Side-chain changes in a minibinder for a MarR family regulator

The surface to be covered on the target, a DNA-binding MarR family regulator from Actinomycetes, is largely helical and mixes nonpolar with charged side chains. All structures and binding effects were computed, not measured.

Target sequence: MSIKGDVMDESSSPSLLYAVKQVEQVVRARLDAVLRPHGATALQYTALTVLQHRDGMSSAELARNAFVRPQSMADLVSALESRRLVVRVKDAADRKRINVMLTDEGRAFLSACEAEVADLERTMLRDLTDHQVKVLRSALNSCRRSLA

Starting binder: PPPSEEFIAFLKRNHGSFGLGDFLLFLQFEEFQRERAREAETEEEREEAERELRAARTVFLDALEAAE

Co-folded model of the target and the binder:
Amino acid sequence: MSIKGDVMDESSSPSLLYAVKQVEQVVRARLDAVLRPHGATALQYTALTVLQHRDGMSSAELARNAFVRPQSMADLVSALESRRLVVRVKDAADRKRINVMLTDEGRAFLSACEAEVADLERTMLRDLTDHQVKVLRSALNSCRRSLA
Amino acid sequence: PPPSEEFIAFLKRNHGSFGLGDFLLFLQFEEFQRERAREAETEEEREEAERELRAARTVFLDALEAAE
Repeated sequence: MSIKGDVMDESSSPSLLYAVKQVEQVVRARLDAVLRPHGATALQYTALTVLQHRDGMSSAELARNAFVRPQSMADLVSALESRRLVVRVKDAADRKRINVMLTDEGRAFLSACEAEVADLERTMLRDLTDHQVKVLRSALNSCRRSLA
Repeated sequence: PPPSEEFIAFLKRNHGSFGLGDFLLFLQFEEFQRERAREAETEEEREEAERELRAARTVFLDALEAAE
């Protein structure tokens, strides 16, 4: 679907609306590229993030906290375990309970992806001074509030 | 306590420290609420899903602002 038609308005400088859209598109493409080389889905990453915040959940608890249907979470946990990013471990206090736990490999995977995102942001801002970055952040937040 | 309320409270407590995983979790929350609204059998269920979605969006955007 074309929001703006076929061409930009050639009679003036590009509008800031268009500039924001262009930056967003490039950022999105680069974020997608962070996960793709690792062979991970966004849902797999989301499940790992929930465990990073609170390790040791049953598959059902993980599904609820990741906002994923239980059957979908069971499949995700199996996939993560096959890649050694999580393990299933019997609970020390309740032997009938099986907890999904992050492995060191799972934590390293999350750290590597976060490092790539931090590097992406550093690249995006590399030609800006600290002052310009502060102004940019404030201006973007003001624009968001005005349009909310 | 419902996971959606805990997630919204988490957003309020942790603004300024969001990473890629928190953003992806927010997107999953949005999809969950949109499906809930789409599948709702009553107007009350649909309105609740939409209300929670709006609340989380508001808090998430405010958290991005606070991240400096």

Each trial changed the best binder so far, called the reference. The first reference, this 68-residue design, could not be placed confidently on the target.

1. With methionine in place of Phe32, in the binder's second helix, predicted affinity was lower. Neither version had a reliable pose, so contacts could not explain the difference.

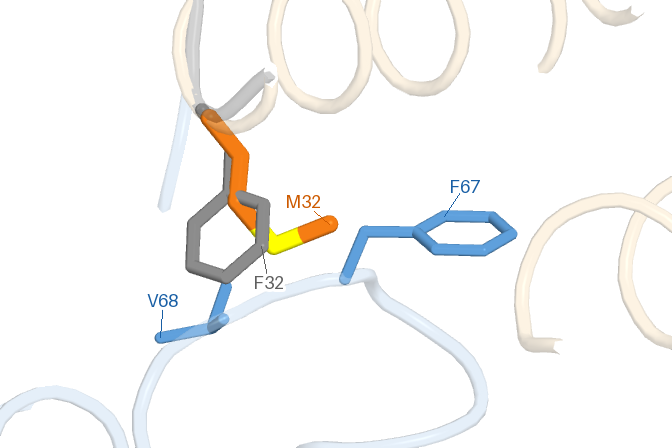
Methionine for Phe32 near target Phe67 and Val68, with the old binder laid onto the new pose (old side chain gray, new orange, target residues blue). Dashes in these pictures mark polar contacts in a single prediction; the discussion ignores those that don't recur across predictions.

2. Valine in place of Ser4 in the first helix and histidine in place of loop residue Gly19 were predicted to diminish binding. The binder's position remained uncertain.

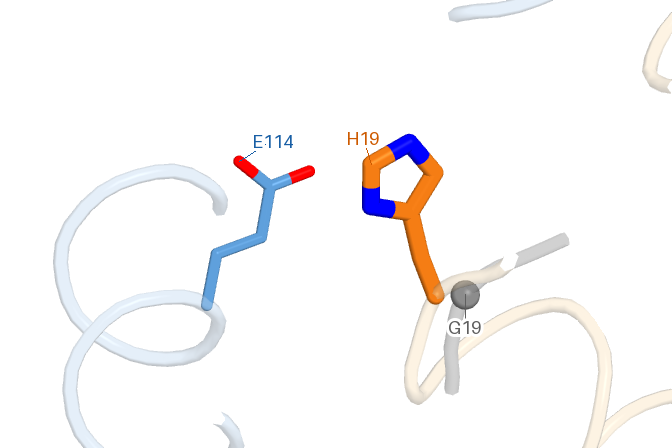
Histidine for Gly19, with target Glu114.

3. Isoleucine in place of Leu20, alanine for Glu39, tyrosine for Leu64 and phenylalanine for Glu68 together reduced predicted binding. Again there was no dependable interface to interpret.

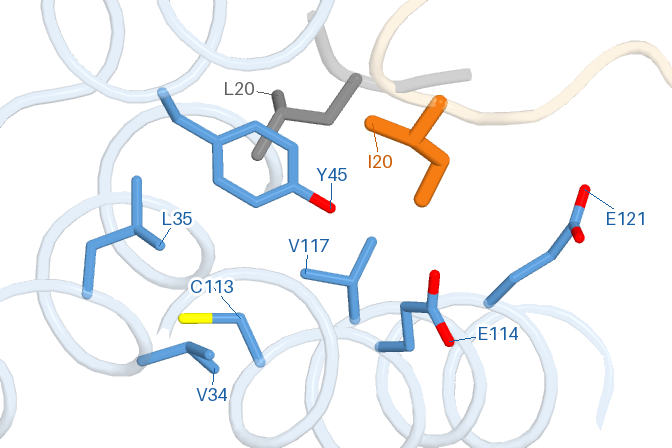
Isoleucine for Leu20, with target residues including Leu35, Tyr45 and Val117.

4. Leucine in place of Phe10 and histidine in place of Leu24 were expected to hurt. Both traded away some nonpolar surface, but without a settled pose the cause was unclear.

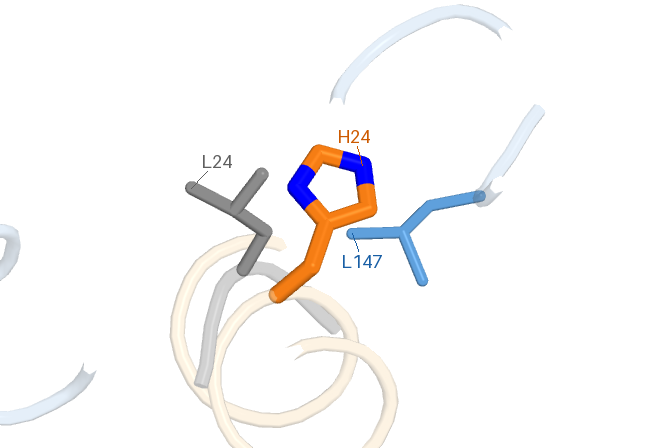
Histidine for Leu20's helix-mate Leu24, with target Leu147 and the old binder laid onto the new pose.

5. With phenylalanine in place of Leu20, in the second helix, predicted affinity increased greatly. A confident pose emerged, with the ring against target Leu31, Leu35, Tyr45 and Val117 and the residue's backbone hydrogen-bonded to target Glu114. The larger, flat side chain probably filled this hydrophobic pocket better than leucine. This design became the reference.

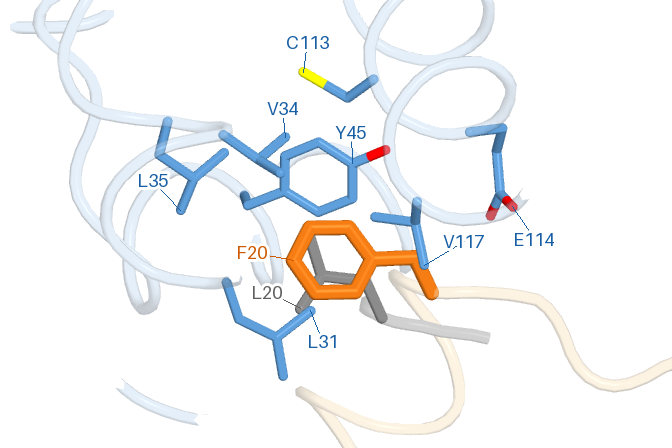
Phenylalanine for Leu20, with target residues including Leu31, Leu35, Tyr45 and Val117.

6. Histidine in place of Phe20, threonine for Gly21 and glutamine for Phe29 were predicted to diminish binding sharply. The pose became unreliable. In the reference, Phe20 occupied the pocket, the Gly21 backbone bonded to target Glu114, and Phe29 lay against target Phe67. Polar replacements plausibly suited the two nonpolar sites poorly, though no change was isolated.

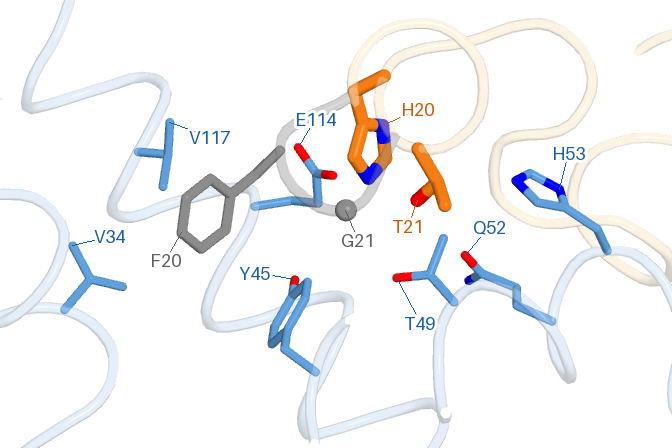
Histidine for Phe20 and threonine for Gly21, laid onto the earlier pose, with target residues including Tyr45, Glu114 and Val117.

7. Predicted affinity was tested with isoleucine in place of Leu24, leucine for Phe32 and aspartate for Glu39, and was far lower. The model no longer placed the binder confidently. Leu24 had rested against target Ala42 and Tyr45, Phe32 had met target Phe67, and Glu39 had formed a salt bridge with target Arg69. Although conservative, the changes may have collectively spoiled shape and reach.

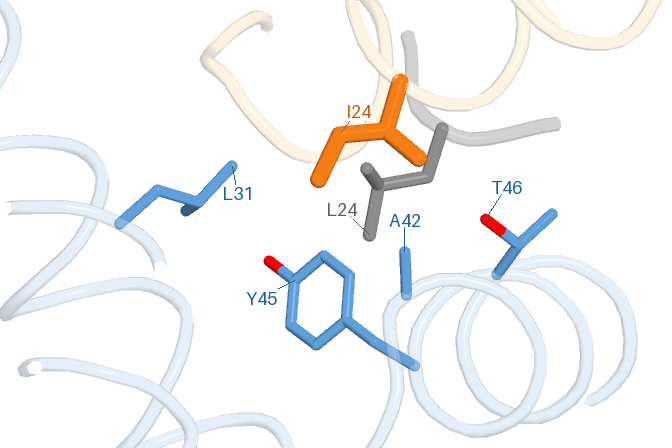
Isoleucine for Leu24, with target Leu31, Ala42, Tyr45 and Thr46.

8. Phenylalanine in place of Leu61, in the third helix, and glutamine in place of the terminal Glu68 improved predicted binding. Leu61 had touched target Asn141, Arg144 and Arg145, whereas the ring met only Arg144. Gln68 reached target Arg137, where glutamate had made no lasting contact. Aromatic rings can lie favorably against arginine, but either change could have been responsible. Both were kept.

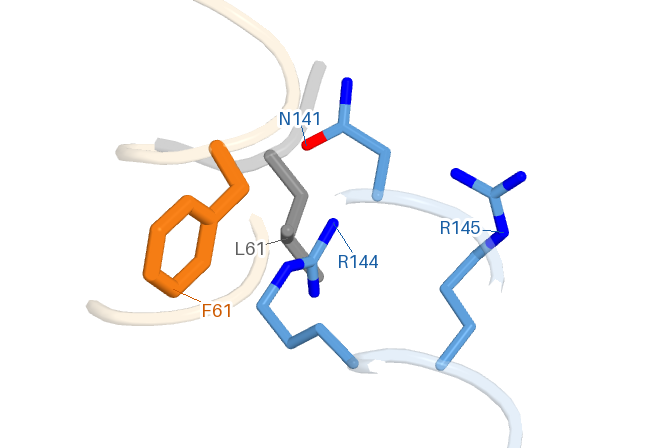
Phenylalanine for Leu61, with target Asn141, Arg144 and Arg145.

9. Glutamine in place of Pro3, with glutamate for both Asp22 and Leu27, was predicted to boost binding. Gln3 kept proline's contacts with target Arg64 and Phe67, lost Asn65, and added a hydrogen bond to the Arg64 backbone, which proline cannot donate. Glu22 preserved a hydrogen bond to target His53, though close to the like charge of target Glu114. Glu27 paired with target Arg28, where leucine had no steady partner. Binder Glu6, Asn14 and Gln68 also gained interactions with target Arg64, His53 and Asn141, respectively. The added polar pairing probably helped, and all three changes were carried forward.

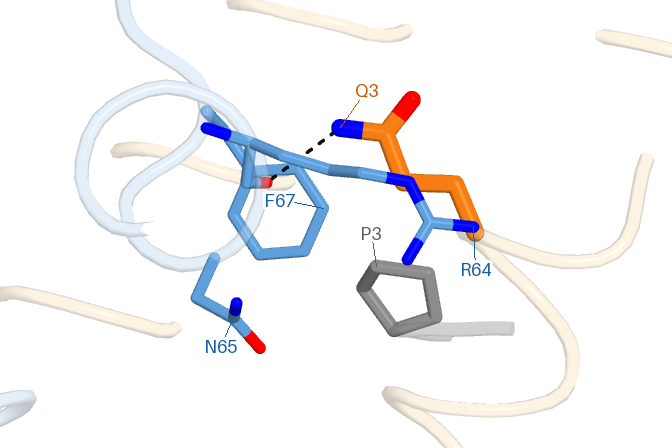
Glutamine for Pro3, with target Arg64, Asn65 and Phe67.

10. Serine in place of Asn14 and valine in place of Phe32 left predicted binding essentially unchanged. Serine still touched target His53, while valine only grazed target Phe67. Binder Gln3 and Glu6 lost their links to target Arg64, but Glu6 met Phe67 and binder Arg13 met the similarly charged target Arg54. The ring at position 32 thus appeared dispensable here. The reference stood.

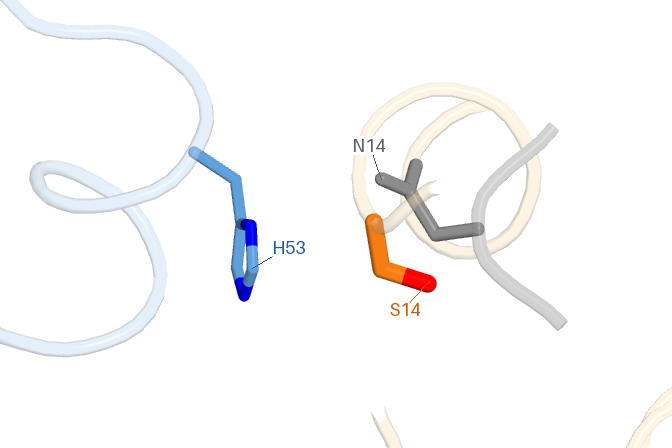
Serine for Asn14, with target His53.

11. With leucine in place of Gln3, isoleucine for Phe20, methionine for Phe29 and tryptophan for Gln68, predicted affinity decreased steeply. Ile20 lost the ring's contacts with target Val34 and Leu35, and both backbone bonds to target Glu114 disappeared. Leu3 and Trp68 gave up hydrogen bonds to target Arg64 and Asn141, respectively, while Met29 still met target Phe67. An underfilled pocket was one plausible cause among several.

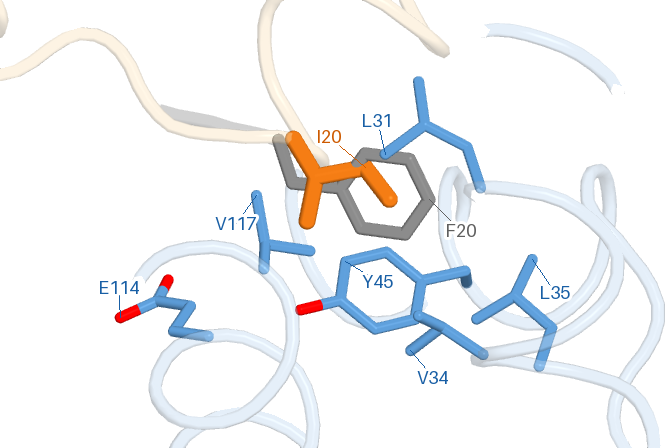
Isoleucine for Phe20, with target residues including Val34, Leu35, Tyr45 and Glu114.

12. Aspartate in place of Gln3, isoleucine for Phe10 and glycine for Glu35 were expected to hurt considerably. Asp3 lost target Arg64 and scarcely reached Phe67, although Ile10 stayed against target His53. Gly35 forfeited a salt bridge with target Arg69 and may also have weakened the second helix, since glycine favors helices poorly.

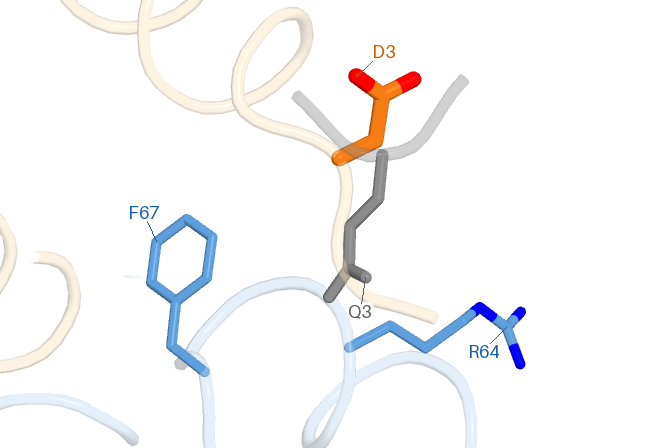
Aspartate for Gln3, with target Arg64 and Phe67.

13. Aspartate in place of Gln3, now with isoleucine for Phe7 and tryptophan for Phe20, reduced predicted binding. Tryptophan retained the pocket contacts and added target Cys113, and Ile7 still met target Phe67. However, binder Asp3 and Glu6 were both detached from target Arg64, and binder Leu24 left target Ala42. The pocket seemed to accommodate tryptophan, but its own effect could not be separated.

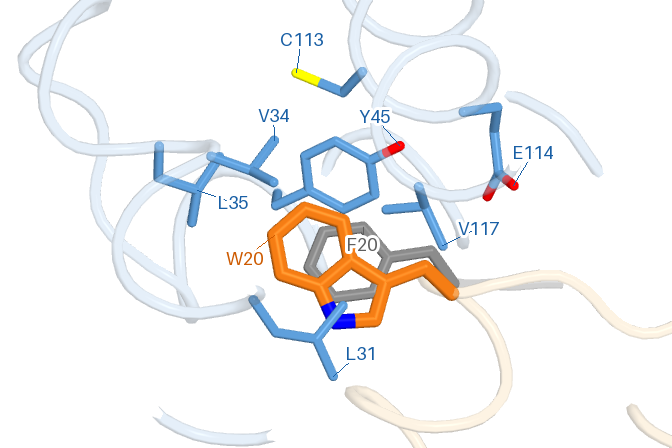
Tryptophan for Phe20, with target residues including Tyr45, Cys113 and Val117.

14. With serine in place of Pro2, asparagine for Ser17, serine for Thr42 and valine for Ala56, predicted affinity was higher. Position 2 only brushed target Arg64 before and after, the other three made no persistent target contact, and binder Gln3 lost target Phe67. The contacts did not explain the gain. All four changes entered the reference.

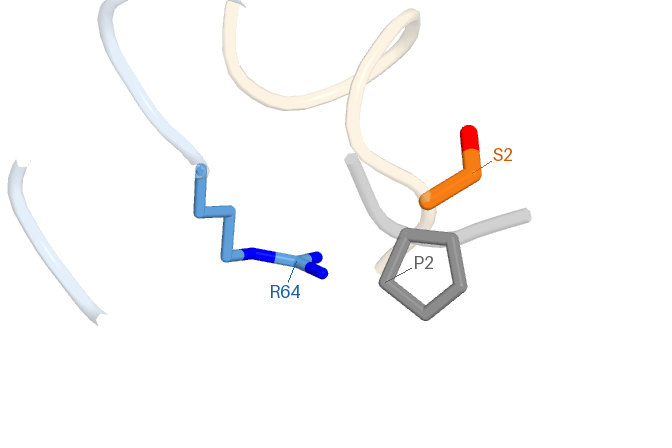
Serine for Pro2, with target Arg64.

15. Tyrosine in place of Gln3 and aspartate in place of Phe7 were predicted to diminish binding greatly. Tyr3 met target Phe67 instead of Arg64, and the backbone bond from binder Pro1 to Arg64 also vanished. Asp7 remained against Phe67, putting a charge where two rings had met, which was probably unfavorable.

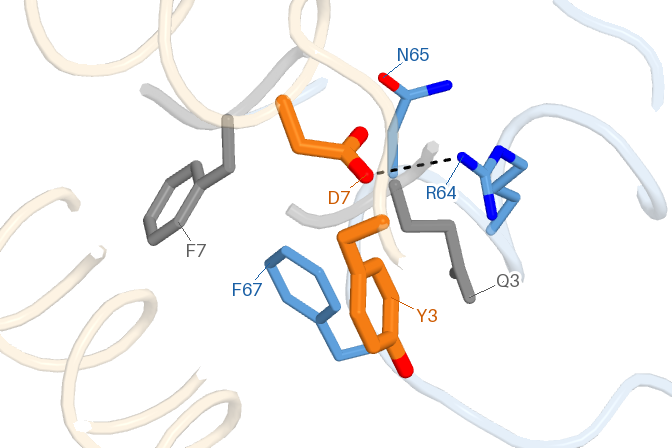
Tyrosine for Gln3 and aspartate for Phe7, with target Arg64, Asn65 and Phe67.

16. Lysine in place of Phe29, glutamate for Asp62 and aspartate for Glu65 gave much lower predicted affinity. Lys29 stayed beside target Phe67, presumably a poorer partner for it than phenylalanine. The shorter Asp65 kept salt bridges with target Arg144 and Arg145 but lost Asn141, and position 62 had no steady contact either way. Binder Pro1, Gln3 and Glu6 also lost interactions with target Arg64.

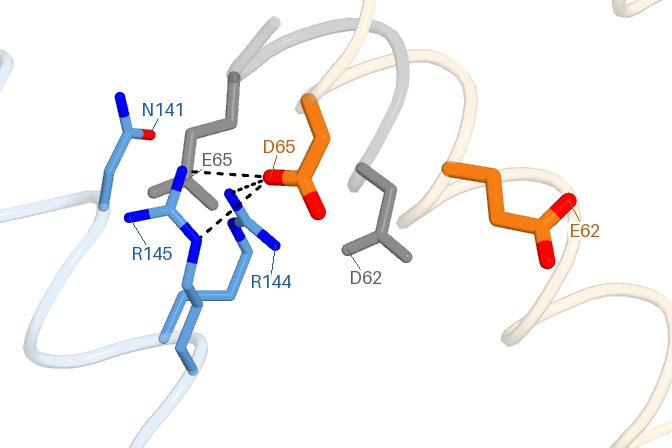
Aspartate for Glu65 and glutamate for Asp62, with target Asn141, Arg144 and Arg145.

17. Tryptophan in place of Phe23 and valine in place of Gln28 severely reduced predicted binding. No trustworthy pose remained. Phe23 had only skimmed target Arg28 and Leu31, whereas binder Gln28 had touched target Leu43 and Phe67 and hydrogen-bonded to the Phe67 backbone. Valine's side chain cannot make that bond, and tryptophan may have crowded the interface.

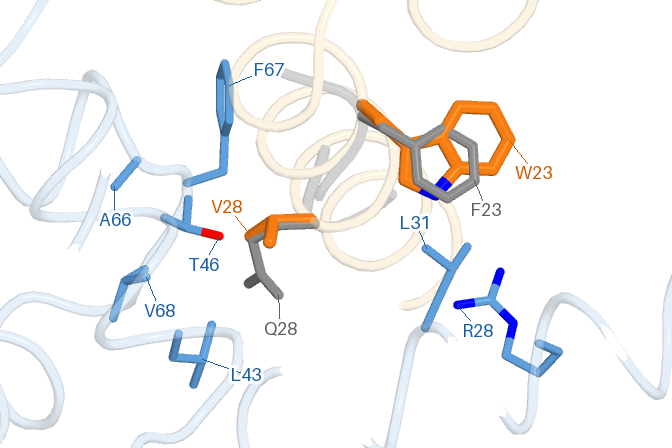
Valine for Gln28 and tryptophan for Phe23, laid onto the earlier pose, with target residues including Arg28, Leu31, Leu43 and Phe67.

The best design overall came from trial 14, with a confidently modelled interface and far higher predicted affinity than the start.

Final binder: PSQSEEFIAFLKRNHGNFGFGEFLLFEQFEEFQRERAREAESEEEREEAERELRAVRTVFFDALEAAQ

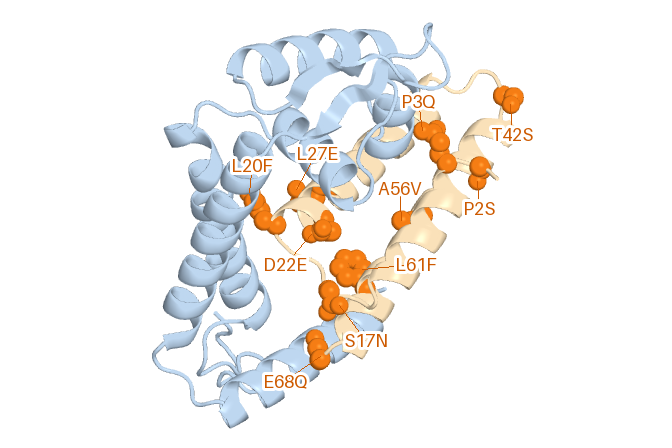
The final complex, with the target pale blue, the binder pale orange and side chains differing from the start as orange spheres.

The predictions favored, most clearly, phenylalanine at binder position 20, filling the pocket of target Leu31, Val34, Leu35, Tyr45 and Val117, with the backbone of positions 20 and 21 bonded to target Glu114. This was the only gain traced to a single change. Binder Leu24 extended the nonpolar contact, while binder Phe7, Leu25 and Phe29 gathered around target Phe67, whose backbone bonded to binder Gln28.

Around this core, the favored designs matched the target's arginines with glutamates: binder Glu6 with Arg64, Glu27 with Arg28, Glu35 and Glu39 with Arg69, and Glu65 with Arg144 and Arg145. Binder Gln3 and Gln68 supplied hydrogen bonds to target Arg64 and Asn141, and binder Phe61 lay against target Arg144. On the evidence of mostly combined changes, the predictions argued against aliphatic or polar residues at position 20, charges at positions 7 and 29, shortening or removing the bridging glutamates, and replacing the glutamines at positions 3 and 28.